# Shaping a minibinder against adenylyl-sulfate kinase

The target was adenylyl-sulfate kinase, an enzyme of sulfate activation. Its site was a largely helical surface, bordered by a strand and loops, that mixed hydrophobic and polar side chains.

Target sequence: MRVYWLTGLSAAGKTTLARELARRLRIKGEQVVLLDGDELREVFGAVSVNTDNHGRESRLALAFQYAHLCRILARQGLIVVIATISLFREIHTWNRKNLPGYFEVYLKVPIEELRRRDPKGIYRRFDAGELTDVAGLDLQVDEPEAADWVVEFQLGRSAEEIADELMNRLMEKNHEN

The starting binder, 63 residues in four helices: MFSFFSFFNNDAEYREFIKKILKAFKEFIKKNFTPKDLKSDNFSAWESIEKEIERLIKEYRKR

Here is the predicted structure of the unmutated complex.
């Protein structure tokens, strides 16, 4: 079975792409579970967060919970689509080794464009001193070293257009076999 | 092409399925883990939740 791991910084468009991918896979008849790191963080965050921990350690522990959940579901024969930041080398390495049919998509968006979008106000609140431990700002991230697709930013390119290309790339990989 | 395996057939079944799975996962972690225990190398704890999730999924599996 397959795990589609859609990663990138806050405001990169991961959730929108994940929803569009899941919709297309379901139209093709696949049994798809759609997971979102923000929703999962709300469900699991109080259990996994430690007030004495460095922000990285707590986020890494959450990311491993997401990875194990994906593994468990995929091993049952489900297609899993997850949108998450989780930009840790440890996670990318573990996922590649342990997740059935792991396919990693990195939405690579320049920080200037993320700050412009800022749909949740995260970057503005960081600049105002109201937030700390923001991935890609004061919290260091590990850029994926071996993503199956690095989506380079294009002004005006929609999530639907990105999903179109993703589906084409998936078809081309199947055709090569 | 015929599918012989189904977990859910509509949005309502999917939402109930995923809600129950996430609740079971959360409750198991809350009962059995501290933040220090949530490293990837704690295989016995993860094996236990995998068996519980597998049991719940068998209840929802459709032909």
């Amino acid at each position: 079975m397959r795990v589609y791991w859609l990663t990138g910084l806050s405001a990169a468009g991961k959730t929108t792409l994940a929803r569009e991918l899941a919709r297309r896979l379901r139209i093709k008849g696949e049994q798809v579970v759609l997971l979102d790191g923000d929703e999962l963080r709300e469900v699991f965050g109080a259990v996994s967060v430690n007030t004495d921990n460095h922000g990285r350690e707590s986020r890494l522990a959450l990311a491993f919970q997401y990875a194990h959940l994906c593994r468990i579901l995929a091993r049952q024969g489900l297609i899993v689509v997850i949108a998450t930041i989780s930009l840790f080398r440890e996670i990318h390495t573990w996922n590649r080794k342990n997740l059935p049919g792991y396919f990693e998509v990195y939405l690579k968006v320049p920080i200037e464009e993320l700050r412009r979008r800022d749909p949740k106000g995260i970057y503005r609140r960081f600049d105002a001193g109201e937030l700390t431990d923001v991935a890609g700002l004061d919290l260091q991230v590990d850029e994926p070293e071996a993503a199956d697709w690095v989506v380079e930013f294009q002004l005006g390119r929609s999530a639907e257009e990105i999903a179109d290309e993703l589906m084409n790339r998936l078809m081309e990989k199947n055709h090569e076999n | 092409m015929f599918s012989f395996f189904s977990f859910f057939n509509n949005d309502a079944e999917y939402r109930e399925f995923i809600k129950k799975i996430l609740k079971a996962f959360k409750e198991f972690i809350k009962k059995n883990f501290t933040p220090k225990d949530l490293k990837s190398d704690n295989f016995s704890a993860w094996e236990s939740i995998e068996k519980e999730i597998e049991r719940l999924i068998k209840e929802y599996r459709k032909r």

Structures and binding outcomes alike came from computation, not measurement. In each round, a script made replacements in the working design, the best binder so far.

## Helices 1 and 2

Round 1 combined S6D, F7I, L22K and K30V. The binder's Ser6 grazed the target's Gln31, Phe7 engaged Gln31 and Leu78, Leu22 lay against Leu40, and Lys30 against Val47. Once these replacements were introduced, the predicted interaction weakened. The pose shifted: Asp6 found no lasting partner, Ile7 met the target's Ile27, Lys22 paired with Glu39, and Val30 met Ala46. The new salt bridge may have been poor compensation for lost hydrophobic packing, though no replacement was tested alone.

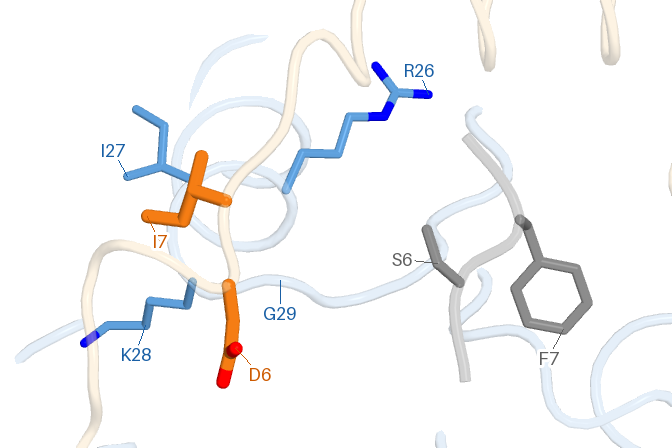
F7I and S6D near the target's Arg26 to Gly29, old binder overlaid on the new pose, with old side chains gray, new ones orange and target residues blue. Here and below, any dashes link polar atoms that lie close in one sampled model; the text goes by what most predictions agree on, which may be fewer bonds.

Round 2 tried I21W, where the binder's isoleucine brushed the target's Leu69 and Leu73. The prediction was a step back from the working design. Tryptophan only grazed Leu73, the pose moved, and the binder's Leu22 left the target's Leu40. The large ring probably did not fit the original arrangement.

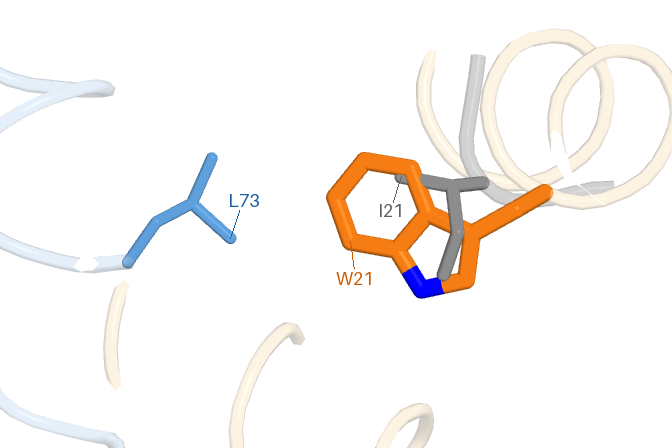
I21W beside the target's Leu73, old binder overlaid on the new pose.

## Helix 3, its loop and the flanking contacts

Round 3 made P35R, at a helix 3 proline that barely reached the target's Ser48. As modeled, it appeared to enhance binding, and it entered the working design. Arginine made no stable target contact, while the binder's Phe5 replaced Phe7 against the target's Gln31. The contacts did not explain the gain.

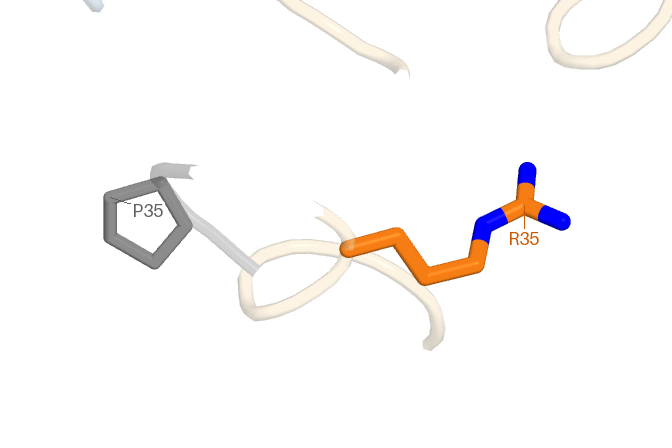
P35R, old binder overlaid on the new pose, with no target residue close enough to draw.

Round 4 tested D41S. This binder loop aspartate hydrogen-bonded to the target's Trp94 and formed a salt bridge with Lys97. Predicted affinity was about the same, so the working design stayed. Serine merely skimmed Trp94 and Asn98, suggesting that those polar bonds added little net benefit, as is common where water competes.

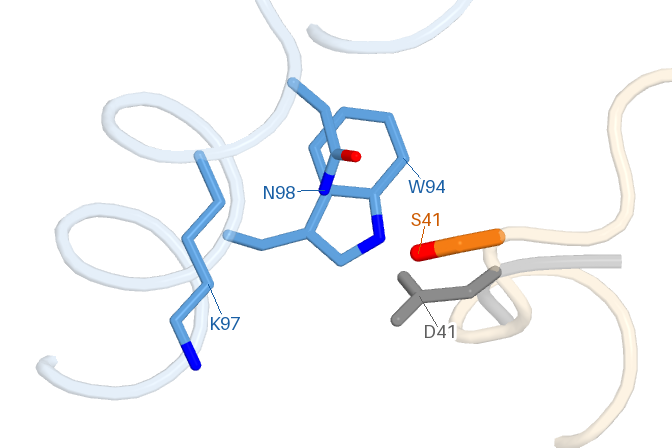
D41S with the target's Trp94, Lys97 and Asn98.

Round 5 brought K26E. The binder's lysine rested on the target's Val43 and Phe44 and hydrogen-bonded to the Val43 backbone. With the charge reversed, the computed interaction persisted essentially unaltered, and the replacement was not kept. Glutamate lost the bond but preserved the packing, so the side chain's hydrocarbon stem plausibly mattered more than its tip.

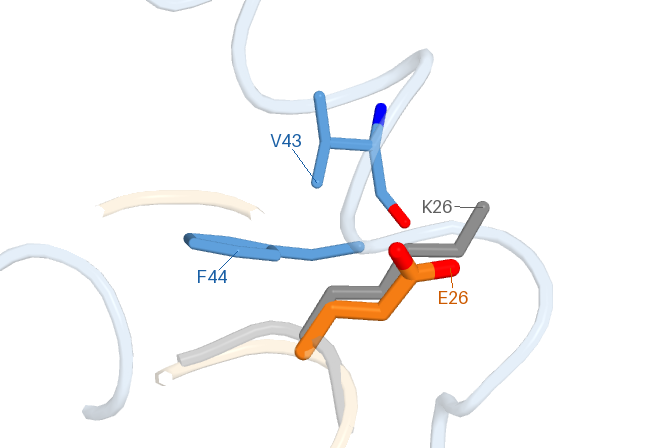
K26E against the target's Val43 and Phe44.

Round 6 tried F5E, where the binder's phenylalanine leaned on the target's Gln31 and made a backbone hydrogen bond to it. The prediction showed no real change from the working design, which was retained. Glutamate hardly reached Gln31, so this contact seemed dispensable.

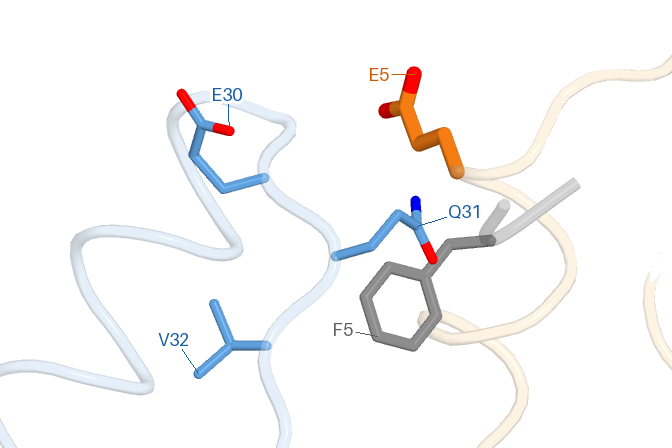
F5E near the target's Glu30, Gln31 and Val32.

## The face around the target's His68

Round 7 joined F8M, L38M, K39E and E50R. The binder's Phe8, Leu38 and Lys39 had only glancing contacts, with the target's Gln31, His68, and Glu57 and Phe64, respectively. Glu50 formed salt bridges with the target's Arg71 and Arg75 and lay on Ile72. In the model, the combination appeared to impair binding. Met8, Met38 and Glu39 all gained contacts, but Arg50 lost the salt bridges, and the binder's Phe43 left the target's His68, Arg71 and Trp94. Repulsion among the arginines was a plausible cause.

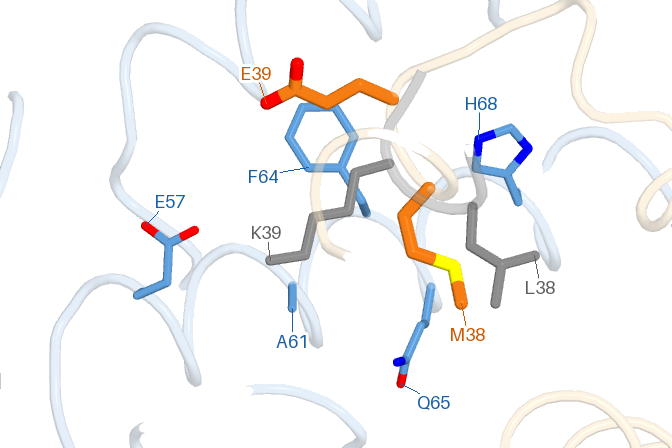
L38M and K39E with the target's Glu57, Ala61, Phe64, Gln65 and His68.

Round 8 combined F5R, F25R, D41R and F43M. The binder's Phe5 met the target's Gln31, and Asp41 held Trp94 and Lys97. Phe25 covered Phe44, Gln65 and Leu69, while Phe43 sat among His68, Arg71, Trp94 and Asn98. This variant showed a large loss in predicted affinity, and no reliable pose emerged. Burying a charge in place of Phe25 could have been costly, but the replacements' effects could not be separated.

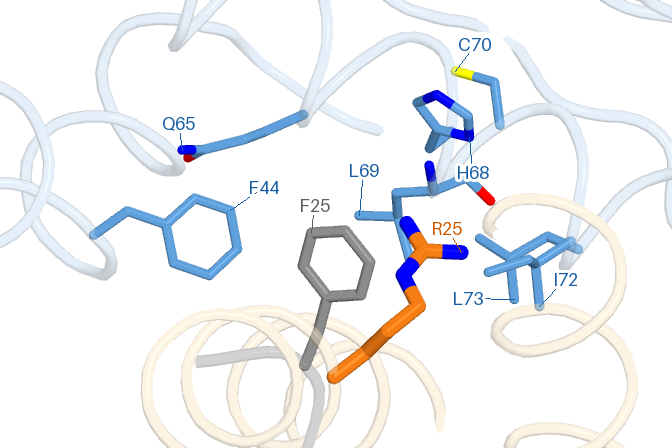
F25R, overlaid on the earlier design's pose, near the target's Phe44, Gln65, His68 and Leu69.

Round 9 made F5Y, again at the binder ring beside the target's Gln31. With tyrosine introduced, the predicted interaction held roughly level, and the working design stood. Tyrosine had no persistent target contact, further suggesting that this position contributed little.

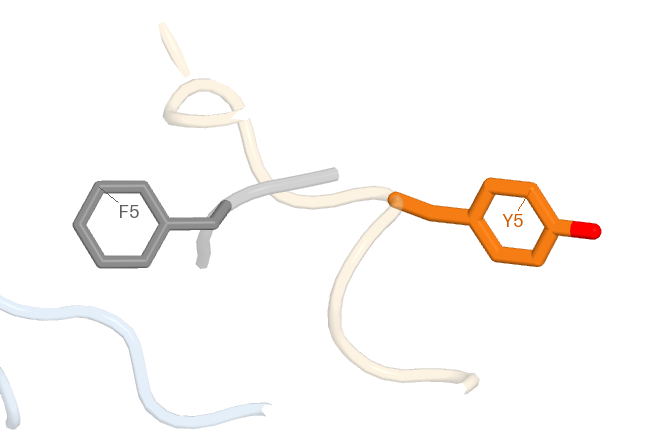
F5Y, old binder overlaid on the new pose, with no target residue within drawing range.

Round 10 tested E50S alone, removing the binder carboxylate that paired with the target's Arg71 and Arg75. The computed result was a regression from the working design. Serine still touched Ile72 but made no salt bridges, and the binder's Phe43 again left the target's His68 and Arg71. Both replacements at position 50 thus suggested that glutamate anchored this region and helped seat the nearby loop.

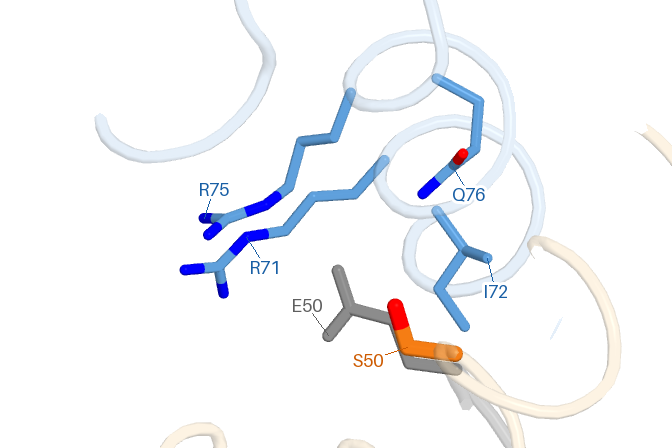
E50S with the target's Arg71, Ile72, Arg75 and Gln76.

## Helices 2 and 4 and their neighbors

Round 11 grouped Y14H, L22Y, S40G and I53L. The binder's Tyr14 touched the target's Val33 and hydrogen-bonded to Arg26 and the Leu34 backbone. Leu22 met Leu40 and Val43, Ser40 brushed His68 and Trp94, and Ile53 lay on Ile72. The modeled set appeared to leave binding unaffected and was not adopted. His14 kept the Leu34 bond, Tyr22 spread onto the target's Leu35 and Phe44, Gly40 bonded to Trp94 through its backbone, and Leu53 stayed on Ile72. Broader contact brought no evident net benefit.

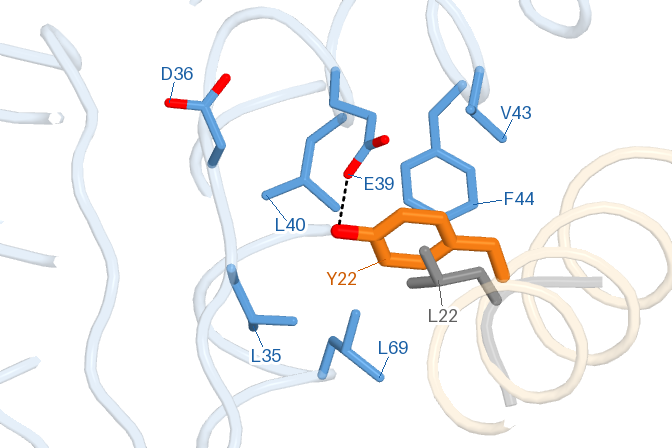
L22Y among the target's Leu35, Leu40, Val43 and Phe44.

Round 12 combined F4T, L38Q, W46S and I57E. The binder's Phe4 rested on the target's Leu78, Leu38 grazed His68, Trp46 both packed against and hydrogen-bonded to His68, and Ile57 met Gln76. Predicted affinity fell sharply, and the model could not place the binder with confidence. Trading so many hydrophobic side chains for polar ones may have undermined the interface or the binder's own fold.

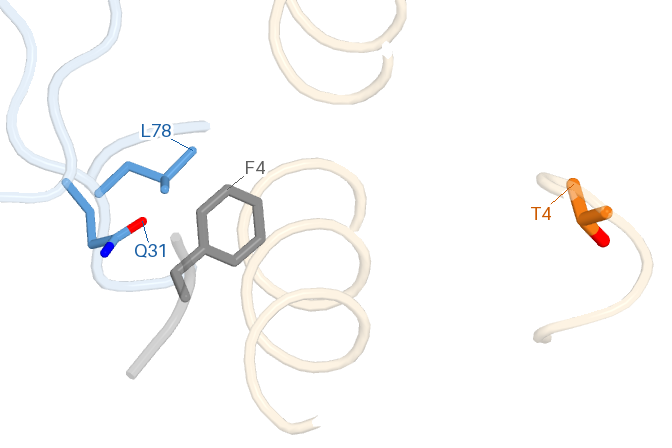
F4T near the target's Gln31 and Leu78, overlaid on the earlier design's pose.

Round 13 introduced K26R, R35L, K39Y and E54K. The binder's Lys26 lay on the target's Val43 and Phe44, Arg35 had no regular partner, Lys39 skimmed Glu57 and Phe64, and Glu54 met Gln76. With these in place, the predicted interaction strengthened, and all four entered the working design. The binder's Arg26 extended its packing to the target's Val47, Leu35 brushed Ala61, and Lys54 stayed on Gln76. Tyr39 hydrogen-bonded to Glu57 and lay against Phe64, a natural fit for a ring with a hydroxyl. Wider packing may have helped, but no single replacement could be credited.

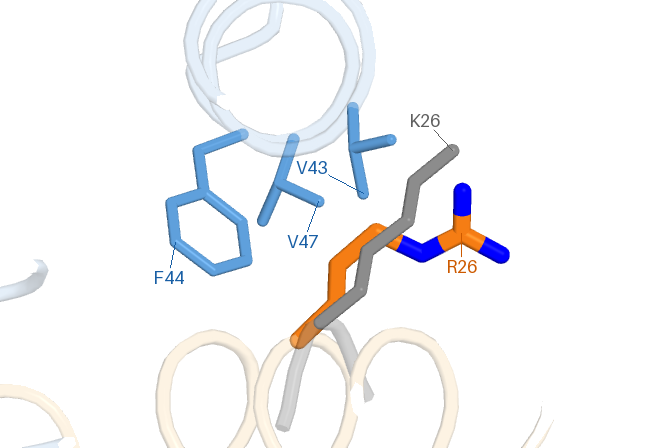
K26R with the target's Val43, Phe44 and Val47.

Round 14 tried I53Q, at the binder isoleucine resting on the target's Ile72. The prediction fell far below the working design. Glutamine still touched Ile72, but farther off, the binder's Leu38 left the target's Phe64 and Ser40 lost its bond to Trp94. Since leucine had been tolerated in round 11, the likely problem was a polar amide in a hydrophobic seam.

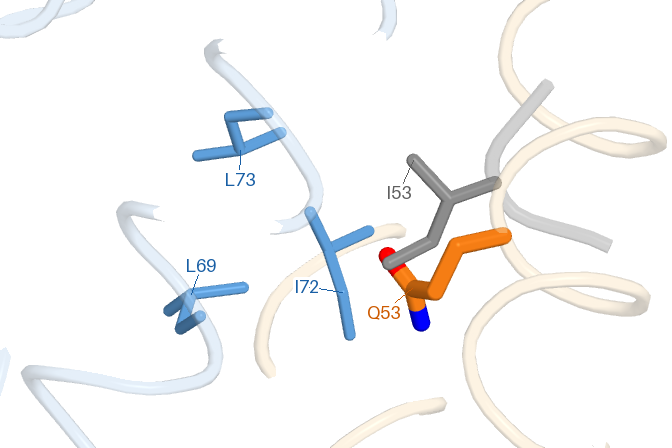
I53Q beside the target's Leu69, Ile72 and Leu73.

Round 15 joined R26K, K30P, L35R and R61K. The binder's Arg26 covered the target's Val43, Phe44 and Val47, Lys30 met Val47, Leu35 grazed Ala61, and Arg61 hydrogen-bonded to Gln31. As modeled, these appeared to impair binding severely. The pose shifted, Pro30 lost steady contact, and Lys26 and Lys61 barely reached the target, although Arg35 paired with its Glu57. Lys26 and Arg35 had served in an earlier working design, so proline disrupting helix 2 was a reasonable, unproven suspect.

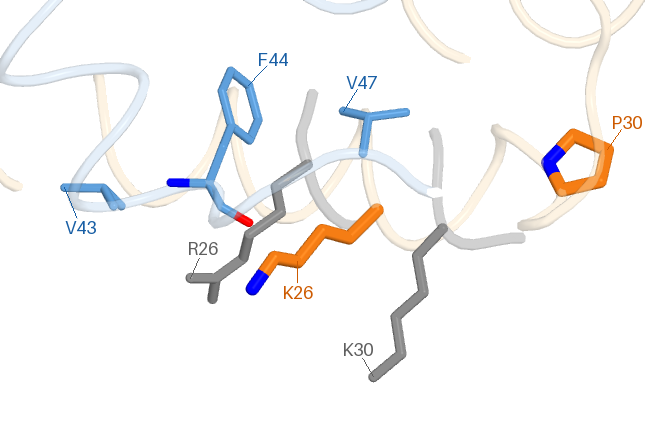
R26K and K30P near the target's Val43, Phe44 and Val47.

Round 16 tested F8M, where the binder's ring now lay across the target's Gln31, Val33 and Leu78. Computed affinity hardly changed, and the working design was kept. Methionine settled against Gln31 and Val32, suggesting that this edge accepted a flexible hydrophobic side chain too.

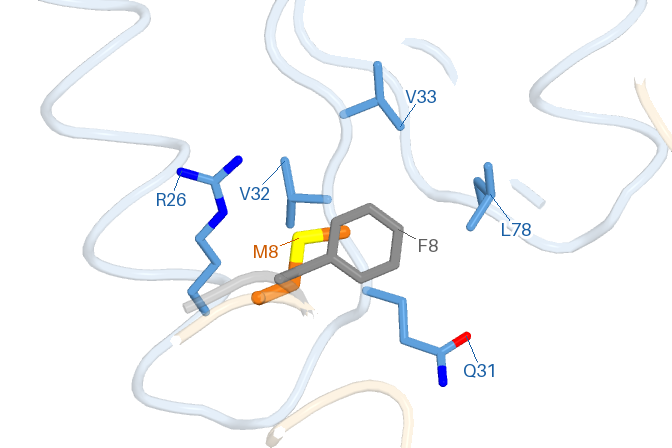
F8M with the target's Arg26, Gln31, Val32, Val33 and Leu78.

## What the target asks of a binder

The best design came from round 13 and differed from the start by K26R, P35L, K39Y and E54K. Its interface was confidently modeled, and it was predicted to bind better than the starting design.

Final sequence: MFSFFSFFNNDAEYREFIKKILKAFREFIKKNFTLKDLYSDNFSAWESIEKEIKRLIKEYRKR

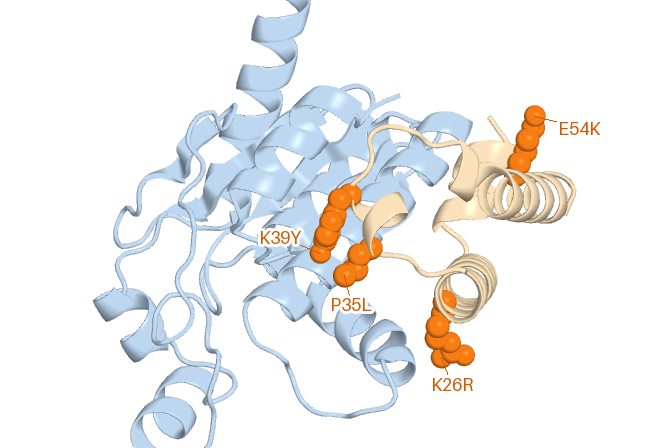
The final complex, with the target pale blue, the binder pale orange and side chains that differ from the start as orange spheres.

The predictions most clearly favored two features of the binder's helix 4: glutamate at position 50, facing the target's Arg71 and Arg75, and an aliphatic side chain at 53, against Ile72. With evidence only from combined replacements, they also favored keeping the binder's Phe25 on the target's Phe44 and Leu69, and its Phe43 and Trp46 around His68. The best model added a hydrophobic residue at binder position 22, a long side chain at 26 over the target's Val43 and Phe44, and tyrosine at 39 between Glu57 and Phe64. Binder positions 5, 8 and 41 tolerated the single replacements tried.

The predictions argued against losing the acid at 50, putting glutamine at 53 or crowding position 21 with tryptophan. More tentatively, they disfavored proline in helix 2 and polar replacements across the binder's hydrophobic face.